The target is a DUF910 family protein from Bacilli: MKTVYDVRQLLKKYGTFVYTGDRIGDIELMEMEIDDLFSYKFIHQDDYTFAKLILRKERTRLSRREEKW

The starting binder is a nanobody, numbered sequentially along its chain: QVQLQESGGGLVQPGGSLRLSCAASGLTFSNYDIGWFRQAPGKEREFVAMILLSDGFTDYADSVKGRFTISRDNGKNTVYLQMDSLKPEDTAVYYCAAERRVSRGGRYLFKIDSWGQGTQVTVSS

Backbone model:
């Protein structure tokens, strides 16, 4: 698991589809849904940690791109 | 209550085409969308395509992009999956699913609410 795409596929595997029309909004919802998968024991600690890290990195990356313009 | 009925499956040669239909009944809300999934023998069910009924946004699995097209009937709760350039690896039972709009964090996402019974697609010479 290395990308936001991989996190989307994990959520789709468990029947969750995140399409808000806002990239940062998508990231925030995906973080919440990953929390649920972990709390319900569908995913283990490693996948949870990687998914949350990936999403946090992407949120930071998007904020930096907006600042450059 | 949402009930889903797939149709249009069958046996087709490689390179051939099929059109699947998903007829939804009991679906009266703008809060539902339709997706297609498939399951090959011995494999987990996988996402194929989805369409948002509200604005027509579509999404596809990478393995079917450029070959499959999802569409909907105007004013009705029927969704189609046009499958072109079929390959043996497309052989599976195809399911449609109703995805309910769920509010979270002041935004909306979609969760699978119900499944159809499935229709068999077999791609073989």
């Amino acid at each position: 698991m290395k990308t936001v795409y991989d996190v989307r596929q994990l959520l789709k595997k468990y029947g969750t589809f995140v399409y808000t029309g806002d990239r940062i909004g998508d990231i925030e919802l995906m973080e919440m849904e990953i929390d649920d998968l972990f709390s319900y024991k569908f995913i283990h600690q490693d996948d949870y940690t990687f998914a949350k890290l990936i999403l946090r990195k992407e949120r930071t990356r998007l904020s930096r791109r907006e600042e450059k313009w | 209550q949402v009930q889903l009925q797939e149709s249009g499956g069958g046996l087709v040669q490689p390179g051939g085409s099929l059109r699947l239909s998903c007829a939804a009944s009991g679906l009266t809300f703008s809060n539902y969308d339709i997706g297609w999934f498939r399951q090959a023998p011995g494999k987990e069910r996988e996402f194929v395509a989805m369409i948002l009924l509200s604005d027509g946004f579509t999404d596809y699995a990478d393995s079917v992009k450029g070959r499959f097209t999802i569409s909907r009937d105007n004013g009705k709760n029927t969704v189609y999956l046009q499958m072109d350039s079929l390959k043996p690896e497309d052989t599976a039972v195809y399911y449609c699913a109703a995805e309910r709009r769920v509010s979270r964090g002041g935004r909306y996402l979609f969760k699978i609410d119900s499944w159809g019974q499935g229709t068999q697609v077999t791609v073989s010479s």

All structures and mutational effects described here come from computational prediction, not measurement.

The first variant changes the nanobody's aspartate 59 to methionine, arginine 107 to tyrosine and phenylalanine 110 to asparagine, and it is a poorer predicted binder. No reliable complex emerges. In the starting design, Asp59 in CDR2 pairs with the target's Lys12, and Arg107 in CDR3 with its Asp22 and Glu28. Neutral replacements cannot form these salt bridges, which may explain the decline. The starting sequence remains the working design.

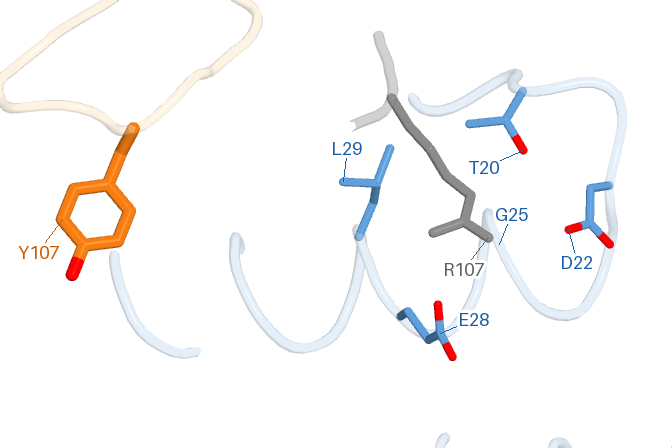
Arginine 107 to tyrosine, overlaid on the earlier pose near target Asp22 and Glu28, with the old side chain gray, the new one orange and target residues blue. Throughout, dashed lines are the polar contacts of just the one model drawn; only those that persist from model to model count as bonds in the text.

Changing leucine 109 to isoleucine and phenylalanine 110 to tyrosine, both in CDR3, leaves predicted binding about the same. Ile109 meets the same target residues as leucine, Val18, Leu29 and Glu33, and Tyr110 keeps the main-chain hydrogen bond to the target's Phe17. The nanobody's Arg104 loses touch with target Met32, at little apparent cost. Neither mutation is retained.

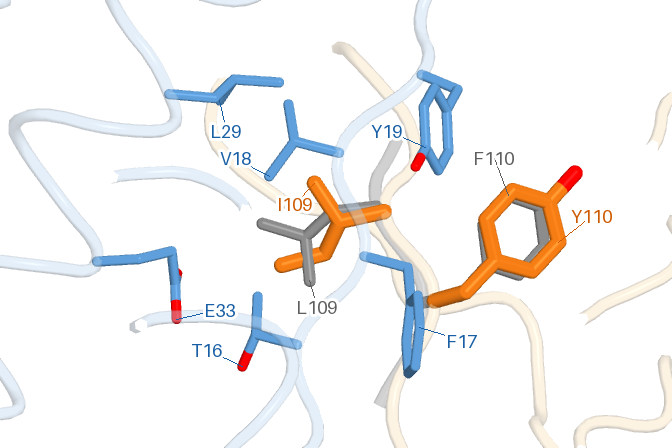
Leucine 109 to isoleucine and phenylalanine 110 to tyrosine, beside target Phe17, Val18, Leu29 and Glu33.

A variant combining arginine 104 to lysine, arginine 107 to asparagine and tyrosine 108 to asparagine is disfavored by the calculation. Its placement is uncertain. These arginines normally engage an acidic face of the target, Arg104 at Glu33 and Asp36, and Arg107 at Asp22 and Glu28, while Tyr108 only grazes the surface. Lysine keeps the charge without arginine's broad hydrogen-bonding group, and asparagine has neither charge nor reach, so weakened pairing is a plausible cause.

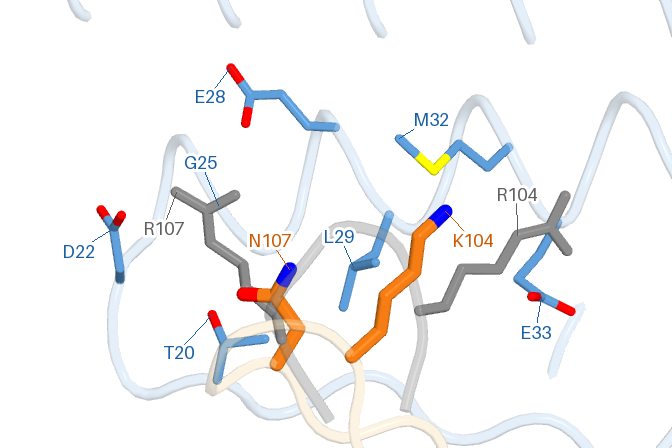
Arginine 104 to lysine and arginine 107 to asparagine, overlaid on the earlier pose near target Asp22, Glu28 and Glu33.

Together, glutamate 99 to leucine, phenylalanine 110 to tyrosine and isoleucine 112 to arginine give a better predicted binder. Leu99 lies against the target's Phe17, as glutamate did, but offers the ring a nonpolar neighbor. Tyr110 now touches that ring too. Arg112 gives up isoleucine's contact with it while preserving the main-chain hydrogen bond to target Gly15. A better fit around Phe17 may account for the gain, although no single mutation can be credited. This becomes the working design.

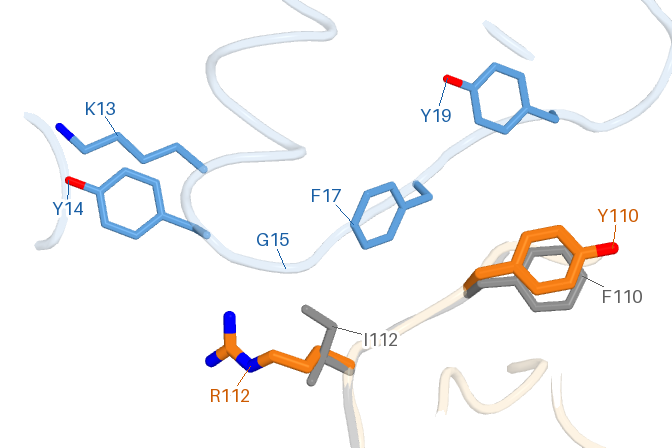
Isoleucine 112 to arginine and phenylalanine 110 to tyrosine, near target Gly15 and Phe17.

The calculation strongly disfavors a variant with leucine 99 to valine, arginine 104 to lysine and leucine 109 to phenylalanine. With no dependable structure, the reasons are conjectural. Valine may fall short of the target's Phe17, lysine may bridge its Glu33 and Asp36 less well, and phenylalanine may crowd the space by its Val18 and Leu29.

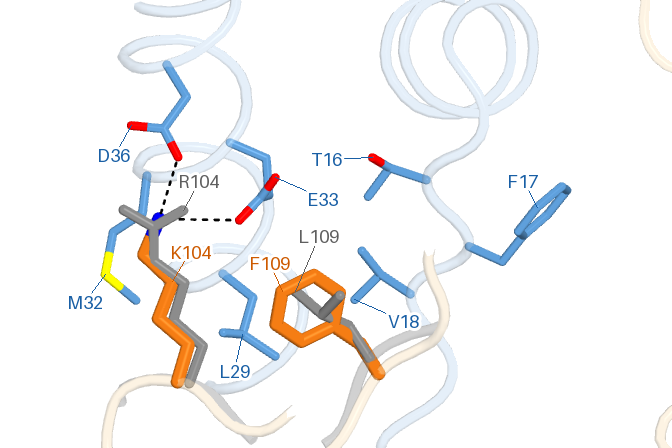
Leucine 109 to phenylalanine and arginine 104 to lysine, with target Val18, Leu29, Glu33 and Asp36.

Mutating leucine 99 to phenylalanine, arginine 104 to tyrosine and arginine 112 to leucine yields a much poorer predicted binder. The complex is again ill defined. Tyrosine cannot reproduce Arg104's salt bridges to target Glu33 and Asp36, and a rigid ring at 99 may fit badly against target Phe17. Leucine at 112 could in principle keep the main-chain bond.

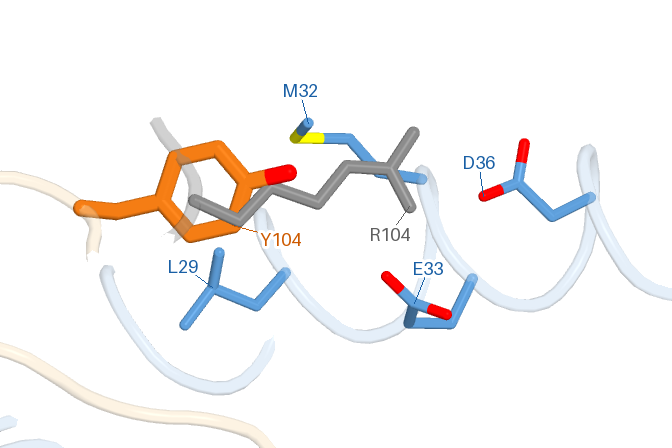
Arginine 104 to tyrosine, beside target Leu29, Met32, Glu33 and Asp36.

Methionine 50 to leucine, in CDR2, paired with leucine 109 to isoleucine, is favored by the calculation. Both keep their target neighbors: Phe17 and Tyr19 for Leu50, and Val18, Leu29 and Glu33 for Ile109. Elsewhere, the nanobody's Arg104 gains a hydrogen bond to the backbone of target Met32 and lies less closely against Glu33, and its Arg107 recovers the salt bridge to target Asp22. Subtle changes in shape may seat the binder better. Both mutations join the working design.

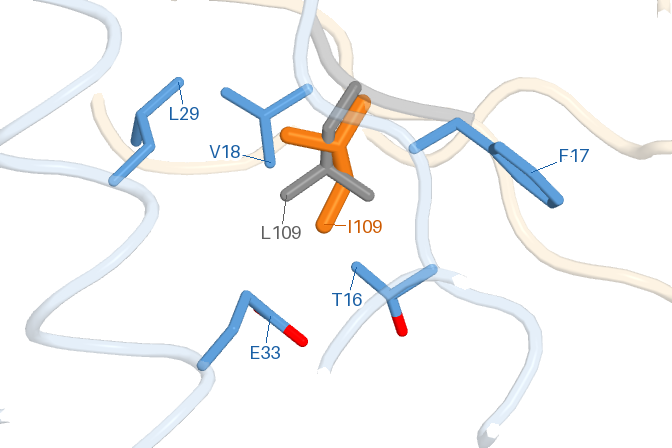
Leucine 109 to isoleucine, among target Val18, Leu29 and Glu33.

With asparagine 31 to threonine in CDR1, and leucine 52 to tyrosine and serine 54 to glycine in CDR2, the nanobody is a poorer predicted binder. None of the original residues touches the target consistently. Tyr52 now reaches the target's Tyr19, and the framework's Asp62 gains a hydrogen bond involving backbone with target Tyr5. These added contacts do not explain the decline, and the variant is set aside.

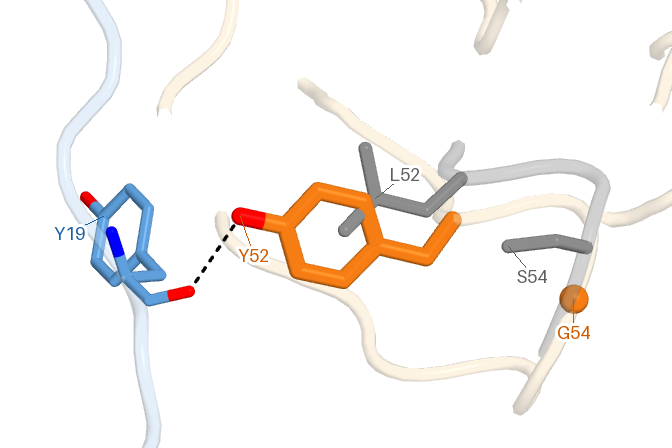
Leucine 52 to tyrosine and serine 54 to glycine, with target Tyr19.

A variant carrying leucine 99 to methionine, tyrosine 110 to tryptophan and lysine 111 to leucine is heavily disfavored. It finds no convincing position on the target. In the working design, Lys111 hydrogen-bonds to target Thr16 and forms a salt bridge with Glu33, and a leucine side chain can do neither. The other mutations may also disturb the fit around target Phe17.

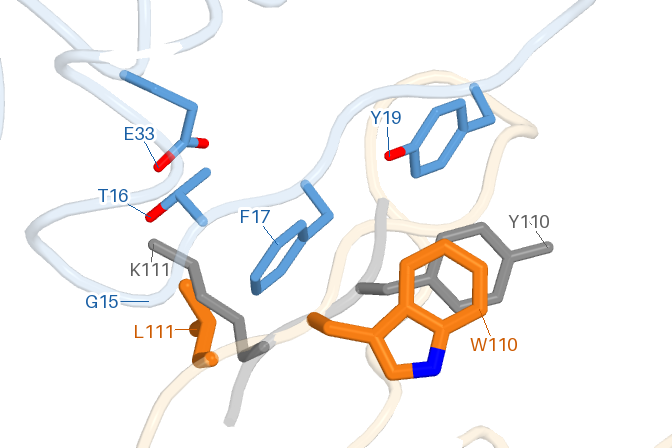
Tyrosine 110 to tryptophan and lysine 111 to leucine, near target Thr16, Phe17 and Glu33.

Leucine 52 to tyrosine and serine 54 to glycine, with no other change, make a much poorer predicted binder. This time the binding arrangement is unresolved. Neither original residue has a steady target contact to lose, so the cause may lie in the shape or flexibility of CDR2, which glycine can alter.

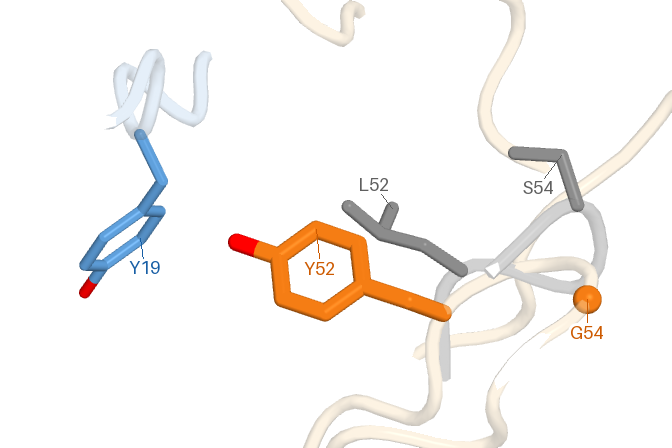
Leucine 52 to tyrosine and serine 54 to glycine, shown beside target Tyr19.

Predicted binding drops sharply on changing leucine 50 to tyrosine, phenylalanine 57 to leucine and aspartate 59 to tryptophan. All three original residues touch the target's Tyr19, and Asp59 also pairs with its Lys12. No trustworthy complex results, perhaps because the variant removes that salt bridge and forces large rings into an already occupied space.

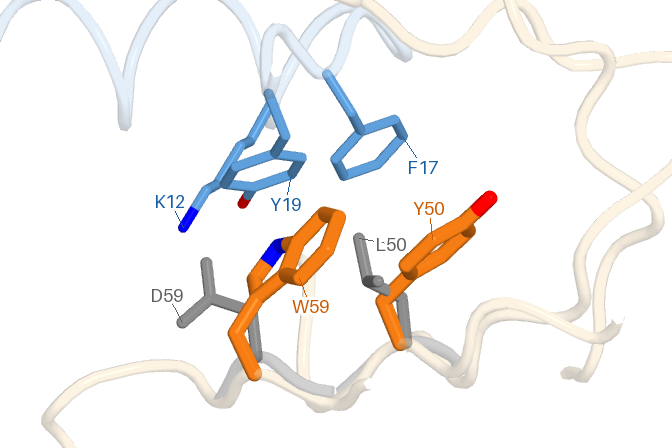
Aspartate 59 to tryptophan and leucine 50 to tyrosine, overlaid on the earlier pose near target Lys12, Phe17 and Tyr19.

The combination of arginine 104 to lysine, tyrosine 110 to threonine and arginine 112 to asparagine is strongly disfavored, with no clear binding mode. The nanobody's residues 110 and 112 normally bond, backbone to backbone, with target Phe17 and Gly15. Such bonds need no particular side chain, but threonine and asparagine may hold the loop differently. Lysine may also fail to sustain Arg104's network with target Met32, Glu33 and Asp36.

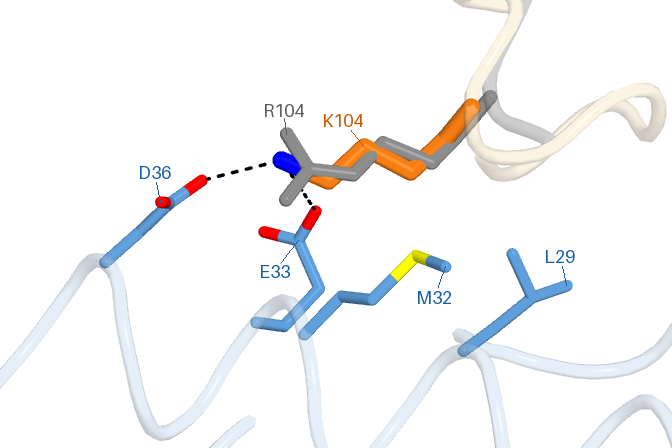
Arginine 104 to lysine, facing target Met32, Glu33 and Asp36.

Aspartate 33 to leucine in CDR1, together with leucine 52 to tyrosine and serine 54 to glycine, gives a much better predicted binder. The contacts around the target's Tyr19 reorganize: the nanobody's Tyr52 rests against it and Asp55 touches and hydrogen-bonds to it, while Leu50 and Asp59 let go. The framework's Asp62 again gains its bond to target Tyr5.

Because the same CDR2 pair alone is strongly disfavored, Leu33 makes the difference in this setting. Yet neither aspartate nor leucine at 33 steadily touches the target. Replacing a charge with a nonpolar group may instead help organize the neighboring loops. All three mutations enter the working design.

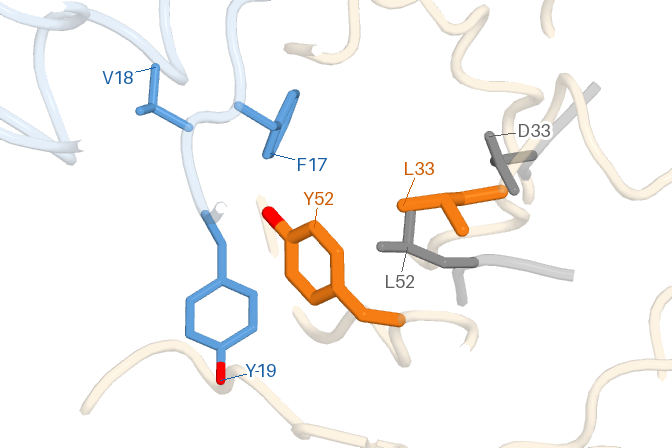
Leucine 52 to tyrosine and aspartate 33 to leucine, with target Phe17, Val18 and Tyr19.

Changing tyrosine 52 to tryptophan, arginine 104 to methionine and lysine 111 to threonine produces a far poorer predicted binder. Its orientation cannot be assigned with confidence. Both positive partners of the target's Glu33 disappear, a likely penalty, and tryptophan may not fit against target Tyr19 as tyrosine does.

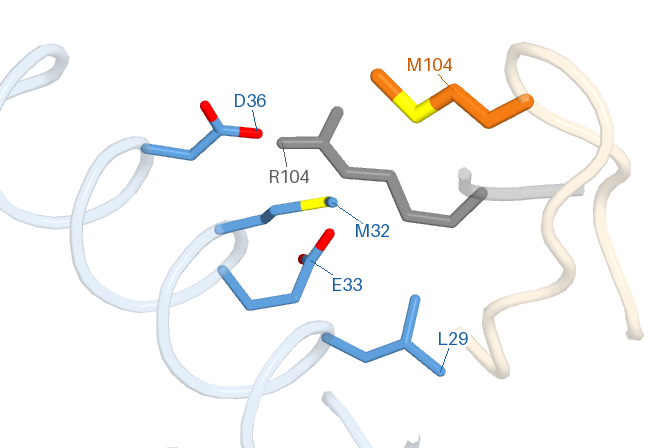
Arginine 104 to methionine, overlaid on the earlier pose beside target Met32, Glu33 and Asp36.

Tyrosine 52 to phenylalanine with tyrosine 110 to glutamine is also strongly disfavored. No reliable complex forms, and the old contacts do not readily say why. Phenylalanine keeps a ring to offer target Tyr19, and Tyr110's only steady link in the working design is its main-chain bond to target Phe17. The hydroxyl at 52 or the ring at 110 may support the binder's own conformation.

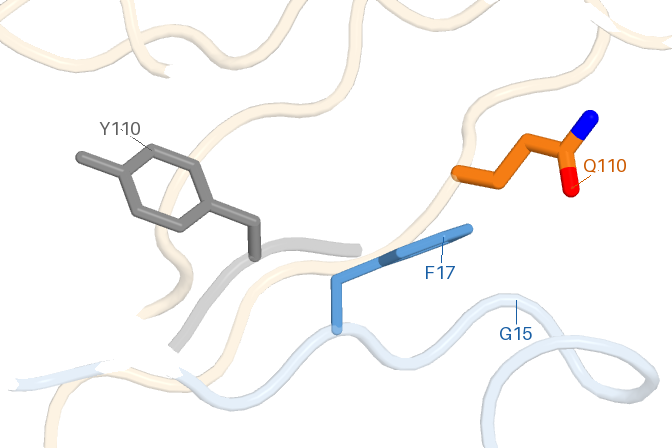
Tyrosine 110 to glutamine, overlaid on the earlier pose near target Gly15 and Phe17.

A much poorer predicted binder results from aspartate 55 to tyrosine, tyrosine 110 to isoleucine and lysine 111 to tyrosine. The model cannot settle on a placement. Asp55's hydrogen bond to target Tyr19 is put at risk, Lys111's salt bridge to target Glu33 becomes impossible, and position 110 again loses its ring. Any of these could contribute.

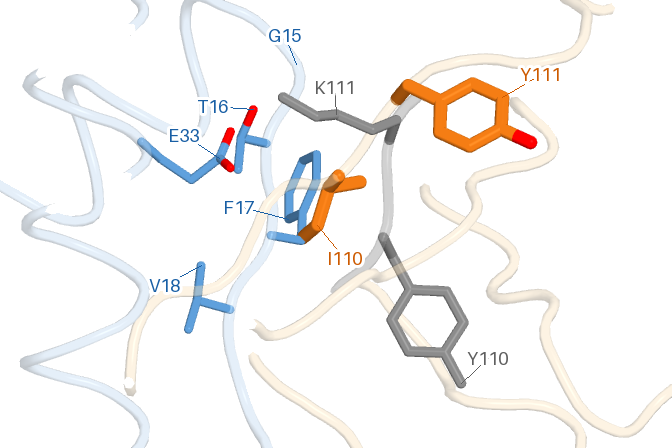
Lysine 111 to tyrosine and tyrosine 110 to isoleucine, overlaid on the earlier pose near target Thr16, Phe17 and Glu33.

The calculation weighs heavily against phenylalanine 57 to leucine, isoleucine 109 to lysine and arginine 112 to isoleucine, leaving the complex undefined. Lysine brings a charge to the largely nonpolar patch at target Val18 and Leu29, which nearby Glu33 may not offset. Leucine at 57 also removes an aromatic partner of target Tyr19. Isoleucine at 112 is already accommodated in the starting design, making it a less obvious cause.

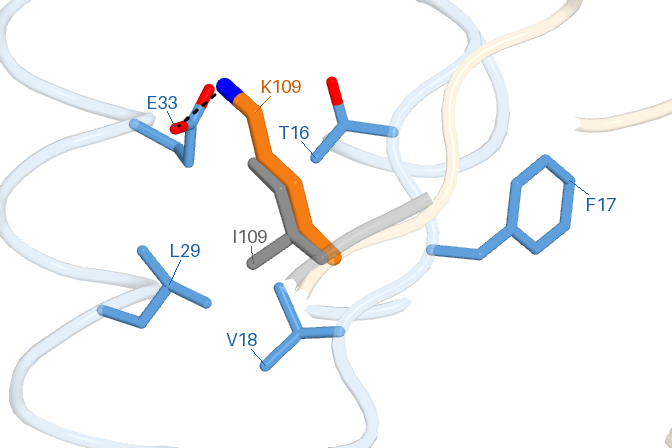
Isoleucine 109 to lysine, among target Val18, Leu29 and Glu33.

Arginine 104 to asparagine with lysine 111 to tyrosine gives a far poorer predicted binder, without a credible bound structure. The nanobody loses its salt bridges to target Glu33 and Asp36, and asparagine is probably too short to cover target Leu29 and Met32 as arginine does.

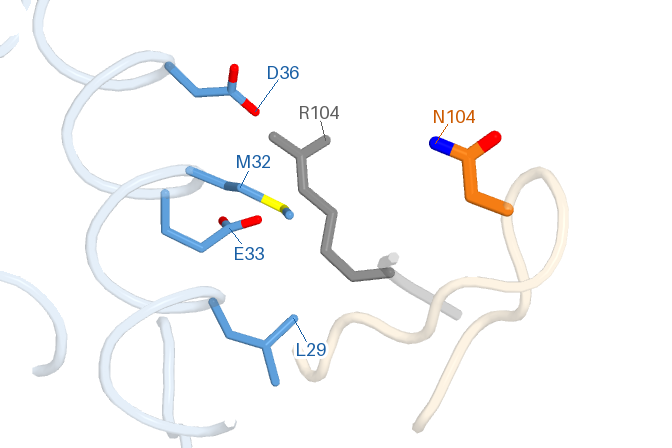
Arginine 104 to asparagine, overlaid on the earlier pose near target Leu29, Met32, Glu33 and Asp36.

The best design overall carries Leu33, Leu50, Tyr52, Gly54, Leu99, Ile109, Tyr110 and Arg112. It is a much better predicted binder than the starting nanobody, and its interface is modelled with confidence.

Its sequence is: QVQLQESGGGLVQPGGSLRLSCAASGLTFSNYLIGWFRQAPGKEREFVALIYLGDGFTDYADSVKGRFTISRDNGKNTVYLQMDSLKPEDTAVYYCAALRRVSRGGRYIYKRDSWGQGTQVTVSS

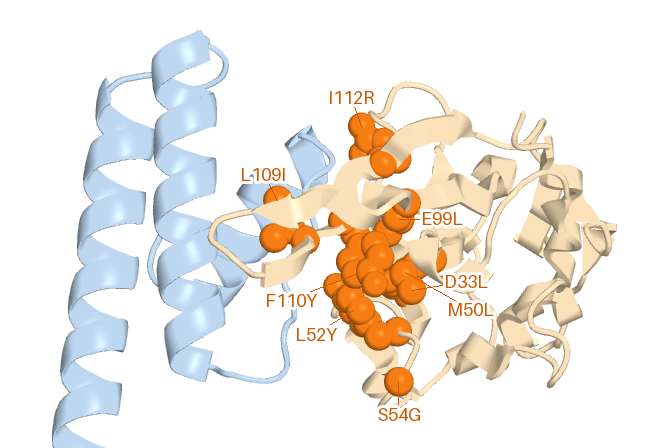
The final complex, with the target pale blue, the binder pale orange and side chains that differ from the start as orange spheres.

For this target, the predictions favor a nonpolar setting for its Phe17, supplied by the binder's Phe37, Phe47, Leu50 and Leu99. The target's Tyr19 is best served by aromatic residues at binder positions 52 and 57 and a hydrogen bond from Asp55. Tyr52 and Gly54 are favored only in company with Leu33, which makes no steady target contact itself. In CDR3, the binder needs a backbone that pairs with target Gly15 and Phe17, tyrosine or phenylalanine at 110, and isoleucine or leucine at 109 against target Val18 and Leu29.

Around this core, the calculation favors complementary charges: the binder's Arg104 for target Glu33 and Asp36, Arg107 for Asp22 and Glu28, Lys111 for Glu33, and Asp59 for Lys12. It argues against removing those charges, substituting lysine for Arg104, or placing bulky rings at binder positions 50, 99 and 109. Each of these changes appears only alongside others, so the warnings apply most firmly to the combinations tested.